# Fitting a minibinder to the loops of a lipase PLAT domain

A site built mostly from loops poses a mixed chemical problem: exposed backbone groups need hydrogen-bond partners, nonpolar side chains need cover, and nearby charges need compatible neighbors. The target here, the PLAT domain of human pancreatic triacylglycerol lipase, presented all three demands to a 77-residue minibinder. All structures and binding outcomes below were computed, and none was measured in an assay.

Target sequence: WRYKVSVTLSGKKVTGHILVSLFGNKGNSKQYEIFKGTLKPDSTHSNEFDSDVDVGDLQMVKFIWYNNVINPTLPRVGASKIIVETNVGKQFNFCSPETVREEVLLTLTPC

Starting binder sequence: SITERLLARAARRIIRRRFRPGDIRVLRVNYENEGGDDIVTVYIRKRDGVVLTDDAKREIAEELYEIFLAIKARLAQ

Here is the predicted structure of the unmutated complex.
């Protein structure tokens, strides 16, 4: 089952990885890396992946970021919008106004 | 910069207190101010087999943040 995930970032600029997991009525996906590099606020990053699990109709998504350095300024990063497109053409939109510290899960709900 | 050098020294002191010698080495500190946002990055290298937990990483970051604020206040005089 092929999914395309687009993440629009919010919060502070840092270097790191962003990962997304999909939660649907038929099941949940593992975390998929969407992007590694400079996480700029208001930038959008996309990735496509094949899941062994059909999640069905998406109910929420979770976002997490991390890096392999120490950031004393304690930056927070978020995903203002996440768009998931399925291989059958369905599109699901999720939003959150929140930002999180490194390694803290952010839940996005339908918008 | 002087801020980066002071933070690197502080980071080495904090890491020396928490880990055995040679477990984690501080390579350098980068500081930039971008649009009024301070960004501080401490680059490290871990010895094979050394675990740096997320909690330890956050605790080190929080301690260094207080030192960063003190340095910034002093240099603004």
């Amino acid at each position: 089952w092929r999914y395309k995930v687009s993440v629009t970032l919010s919060g502070k600029k840092v270097t790191g990885h962003i990962l997304v997991s999909l939660f649907g009525n038929k099941g949940n996906s593992k975390q998929y890396e969407i992007f590694k590099g400079t996480l700029k606020p208001d930038s959008t990053h996309s990735n496509e992946f094949d899941s062994d699990v059909d999640v069905g109709d998406l109910q929420m998504v979770k976002f997490i970021w991390y890096n392999n350095v120490i950031n004393p300024t304690l930056p927070r990063v978020g995903a203002s919008k996440i768009i998931v497109e399925t291989n059958v053409g369905k599109q699901f939109n999720f939003c959150s106004p929140e930002t999180v510290r490194e390694e803290v899960l952010l839940t996005l709900t339908p918008c | 910069s002087i801020t980066e050098r002071l933070l690197a020294r502080a980071a080495r002191r904090i890491i020396r207190r928490r880990f055995r010698p040679g477990d984690i080495r501080v390579l350098r500190v980068n500081y930039e101010n971008e649009g009024g946002d301070d960004i501080v990055t401490v680059y490290i290298r871990k010895r094979d087999g050394v675990v740096l937990t997320d909690d330890a990483k956050r605790e080190i970051a929080e301690e260094l943040y207080e030192i960063f604020l003190a340095i910034k206040a002093r240099l603004a005089q």

In the starting model, the binder's second strand and second helix lay against the target loop running from N67 to L74. Each trial edited the parent sequence, meaning the best design up to that point, and was judged against it.

## Trial 1: E34T, I44T, Y65M and F68Q

Together, E34T, I44T, Y65M and F68Q were predicted to harm binding. In the parent sequence, binder E34 formed a salt bridge with target K13, binder I44 touched target I70, and binder Y65 and F68 both met target T73. The variant could not be placed reliably. Losing a charge and several nonpolar surfaces may have contributed, but no single edit could be blamed.

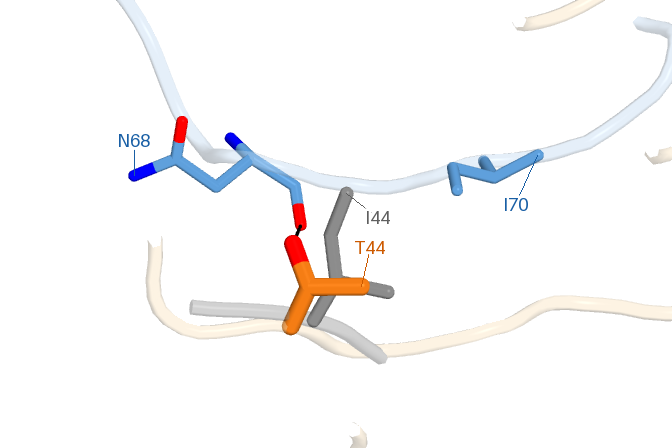
I44T near target N68 and I70, with the old binder laid onto the new pose, the old side chain gray, the new one orange and target residues blue. Here and below, any dashes link polar atoms that lie close in one sampled model; the text follows the consensus of the predictions, so the two can differ.

## Trial 2: K57Y

Between the parent sequence and the K57Y variant, the better predicted binder was the parent. From the second helix, binder K57 had hydrogen-bonded to the backbone of target N67 and V69, rested against target I70 and formed a salt bridge with target E102. The variant's pose was uncertain, but a rigid, neutral tyrosine probably could not reproduce that combination.

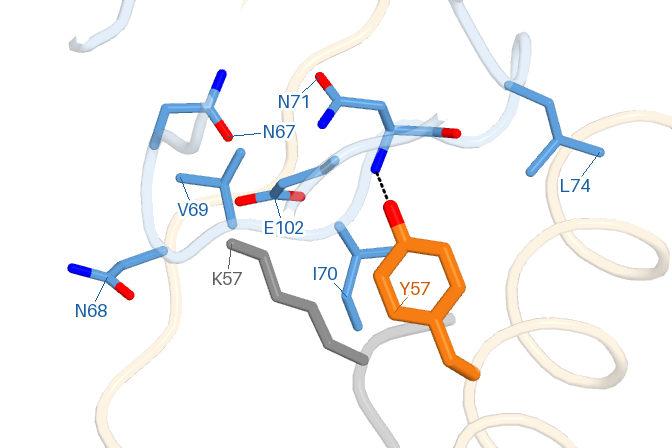
K57Y beside target N67, V69, I70 and E102.

## Trial 3: E32Y, V42I, K57V and R58D

When E32Y, V42I, K57V and R58D were modeled together, the complex was destabilized. Binder V42 had paired backbone to backbone with target I70 and touched target P72, whereas binder E32 and R58 made little contact. No dependable pose emerged. Removal of the lysine was a plausible cause, though not an isolated one.

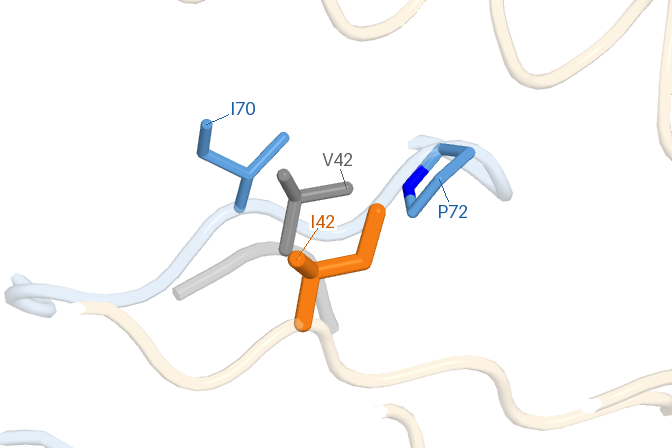
V42I beside target I70 and P72.

## Trial 4: K57Q

K57Q made the binder inferior to the parent sequence in predicted binding. Glutamine can donate hydrogen bonds, but it is shorter than lysine and offers no charge to target E102. Although its contacts could not be established, the result suggested that polarity alone was insufficient here.

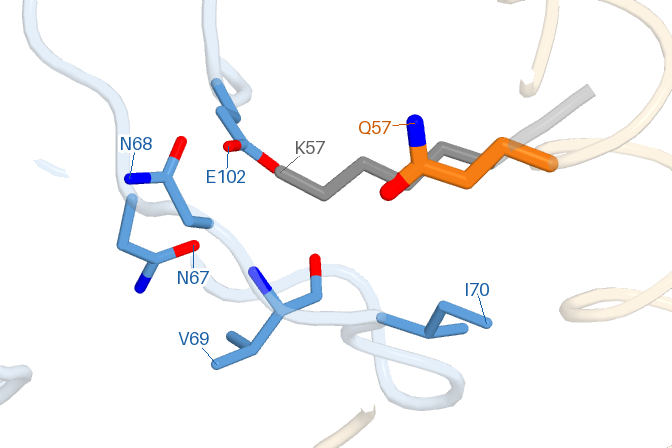
K57Q beside target N67, V69, I70 and E102.

## Trial 5: D48R

For binding to the target, D48R was computed to be harmful. Binder D48 sat in a loop with no lasting target contact, and the variant had no trustworthy pose. The contacts did not explain the cost of this charge reversal.

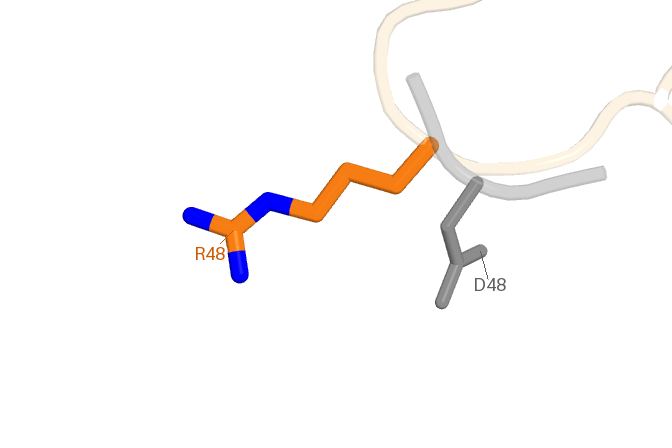
D48R, with no target residue close enough to be drawn.

## Trial 6: E34D, V40I, T41K and A61W

Set against the variant carrying E34D, V40I, T41K and A61W, the parent sequence was predicted to bind better. Binder V40 and T41 had lain along the target's central loop, binder A61 had grazed it, and binder E34 had paired with target K13. Larger side chains, especially tryptophan, may have crowded the loop, but four simultaneous edits and an unresolved pose left the cause open.

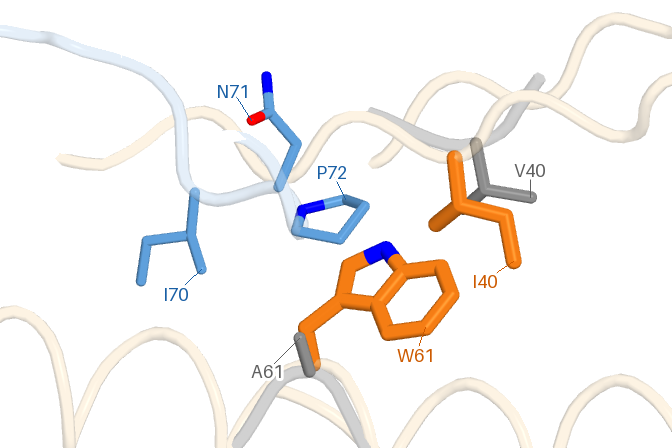
A61W and V40I near target I70, N71 and P72, with the old binder laid onto the new pose.

## Trial 7: L64M

When L64M was modeled, the stability of the complex was essentially unaffected. Binder L64, on the second helix, had leaned against target P72. Methionine might have supplied similar nonpolar cover, although the variant's placement was too uncertain to confirm this. Leucine was retained.

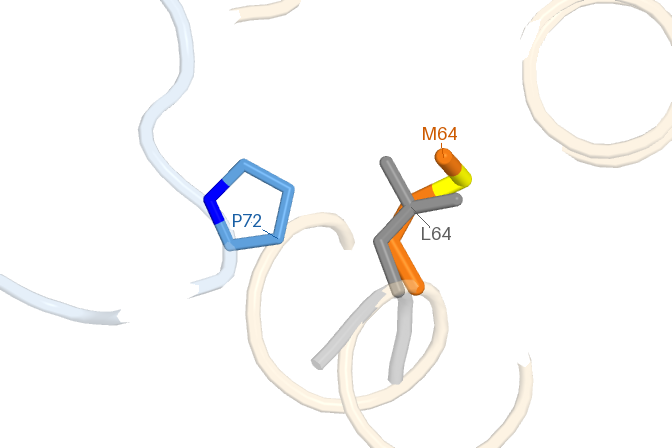
L64M beside target P72.

## Trial 8: I15L, I44L, K57R and Y65Q

The combination of I15L, I44L, K57R and Y65Q left expected binding below that of the parent sequence. Binder I15 had made no persistent contact, while the other three residues had touched the target's central loop. Arginine preserved the charge at position 57, but its broad tip may have fitted poorly. With no reliable pose and the edits unseparated, this remained conjecture.

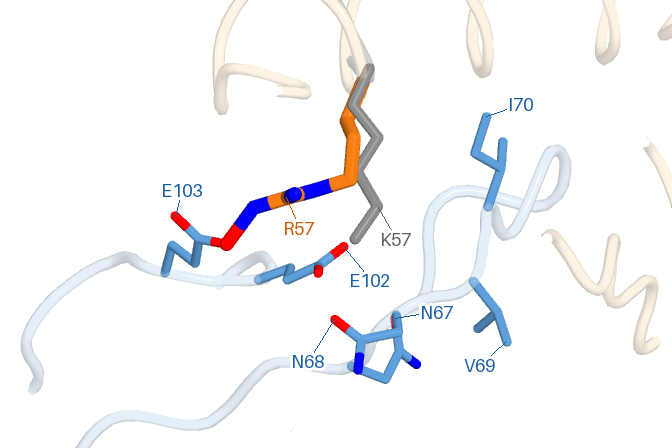
K57R near target N67, V69, E102 and E103.

## Trial 9: Y65H

For predicted binding, Y65H was highly beneficial. On the binder's second helix, tyrosine had lain against target P72 and T73. Histidine instead hydrogen-bonded to the backbone of target P72 and touched target L74, while binder V40 gained a backbone hydrogen bond to target T73. The smaller side chain plausibly let the loop settle more snugly against the binder. Y65H was carried forward.

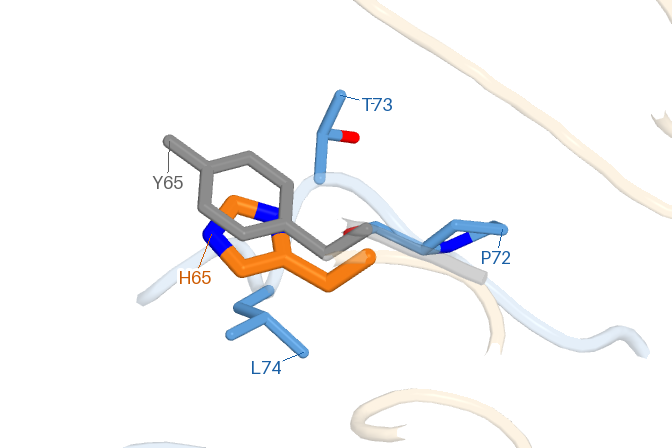
Y65H beside target P72, T73 and L74.

## Trial 10: D54N

Of the parent sequence and the D54N variant, the variant was the slightly better predicted binder. Binder D54, on the second helix, had held a negative charge close to target E103. Asparagine kept the contact without the charge, presumably easing repulsion. Binder R58 also ceased to sit near the like-charged target R101, although binder K57 lost its packing against target E102. D54N joined the parent sequence.

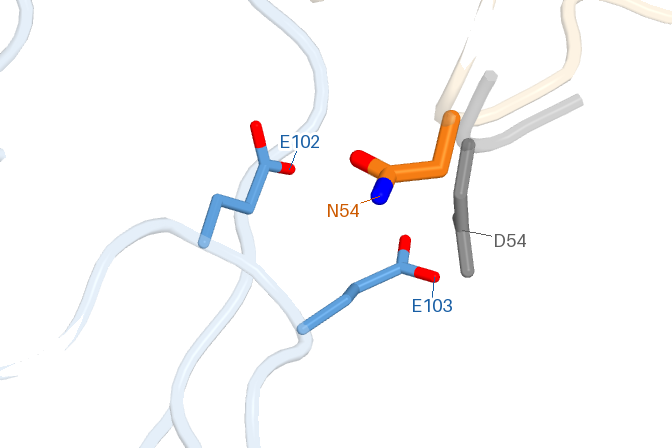
D54N beside target E102 and E103.

## Trial 11: Y43F

Modeling Y43F left the complex about as stable as before. At this position on the binder's second strand, either ring rested on target V69, suggesting that the tyrosine hydroxyl added little. The parent sequence stayed unchanged.

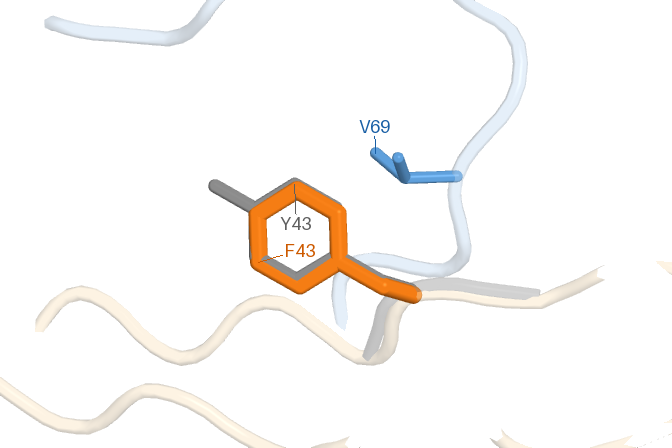
Y43F beside target V69.

## Trial 12: L7M

L7M put the binder on par with the parent sequence in predicted binding. Binder L7, on the first helix, had lacked a stable contact, whereas methionine reached target P72. Other packing contacts appeared, and one between binder I39 and target K13 disappeared. The added reach brought no evident net benefit, and the variant was set aside.

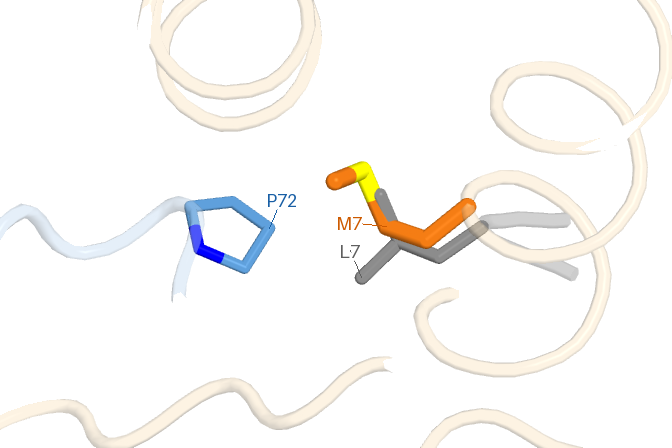
L7M beside target P72.

## Trial 13: H65Q

H65Q was predicted to be inconsequential for binding. Glutamine kept the contact with target L74 but lost the hydrogen bond to target P72, and the bond from binder V40 to target T73 also vanished. New contacts, including a salt bridge from binder E32 to target K13, may have compensated. Alternatively, a modestly sized polar residue may have mattered more than either hydrogen bond. Histidine stayed.

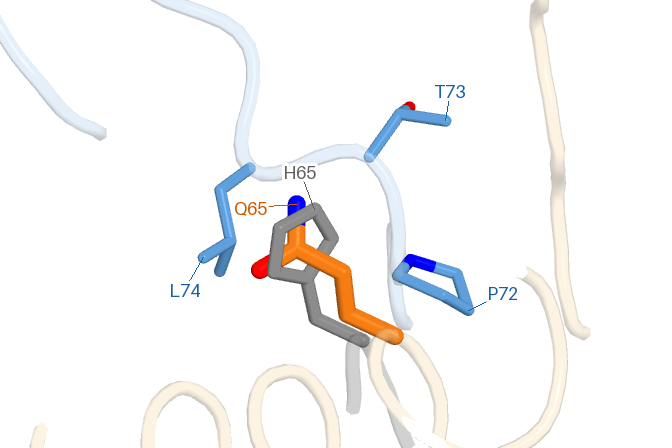
H65Q beside target P72, T73 and L74.

## Trial 14: L7M, I39L, Y43F and N54S

Between the parent sequence and the variant with L7M, I39L, Y43F and N54S, the better predicted binder was the variant. Binder M7 reached target P72, and binder F43 kept the contact with target V69. On the second strand, binder residue 39 shifted from target K13 to K12, while binder S54 replaced packing against target E103 with a hydrogen bond. Further hydrogen bonds linked binder D38 to target K12 and binder T41 to target N71.

Because L7M and Y43F had each been neutral alone, the gain probably involved I39L, N54S or cooperation among the edits. All four were carried forward.

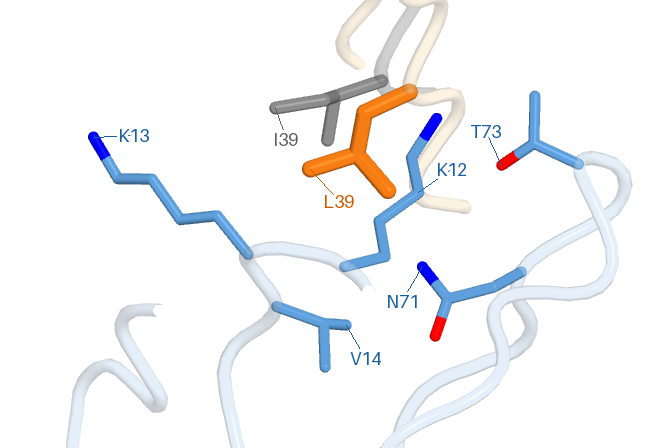
I39L near target K12, K13, V14, N71 and T73.

## Trial 15: T41M, K57A, H65E and F68S

When T41M, K57A, H65E and F68S were modeled, the complex was severely destabilized. Binder T41, K57 and H65 had all hydrogen-bonded to the target's central loop, and binder F68 had covered target T73. The variant found no convincing pose. Replacing so many contacting side chains, including the partner of target E102, probably explained the size of the loss, and none of these edits was kept.

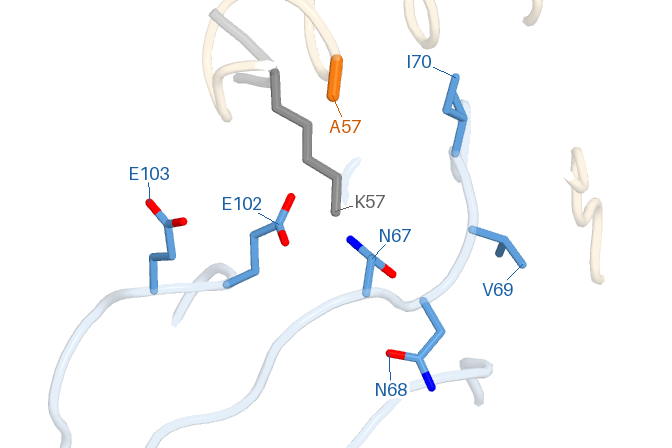
K57A near target N67, V69, E102 and E103.

## Trial 16: H65Y

H65Y made the binder far inferior to the parent sequence in predicted binding. Tyrosine returned to target P72 and T73, giving up the backbone hydrogen bond and the contact with target L74. Hydrogen bonds from binder D38 to target K12 and from binder S54 to target E103 also disappeared, suggesting that the larger ring disturbed the fit across the interface. This reversal mirrored trial 9, and histidine was retained.

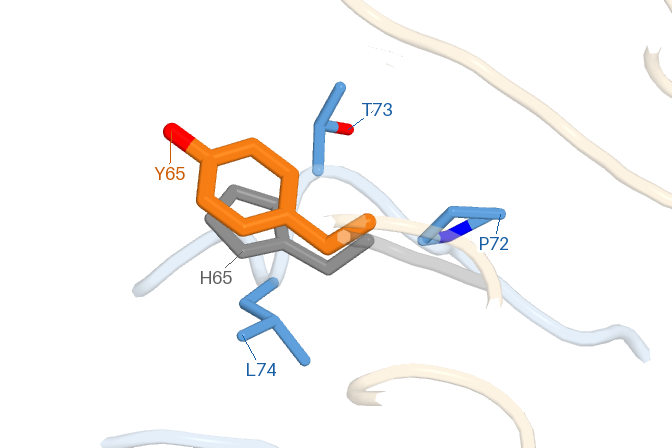
H65Y beside target P72, T73 and L74.

## The resulting design

The best design was that of trial 14, which carried L7M, I39L, Y43F, D54S and Y65H relative to the start. It was predicted to bind far better than the starting binder, and its interface was modeled with confidence.

Final binder sequence: SITERLMARAARRIIRRRFRPGDIRVLRVNYENEGGDDLVTVFIRKRDGVVLTSDAKREIAEELHEIFLAIKARLAQ

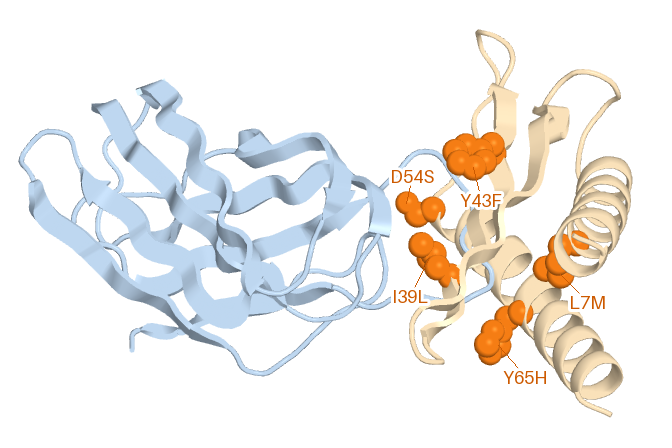
The whole final complex, with the target pale blue, the binder pale orange and side chains that differ from the start as orange spheres.

## What this target wants from a binder

The predictions favored a binder strand hydrogen-bonded along the target's central loop through V40, T41 and V42. Around it, binder F43, I44, I60, L64 and F68 gave nonpolar cover to target V69, I70, P72 and T73, although most of these positions were never tested alone. Either phenylalanine or tyrosine served at binder position 43.

The clearest preferences lay on the binder's second helix. Position 57 favored lysine, which reached both the loop backbone and target E102. Position 65 favored histidine, or about equally glutamine, against target L74. Position 54 mildly favored a neutral polar side chain beside target E103.

The predictions argued against tyrosine at binder position 65, replacement of the lysine at 57, a negative charge at 54 and, for reasons the contacts did not reveal, arginine at 48.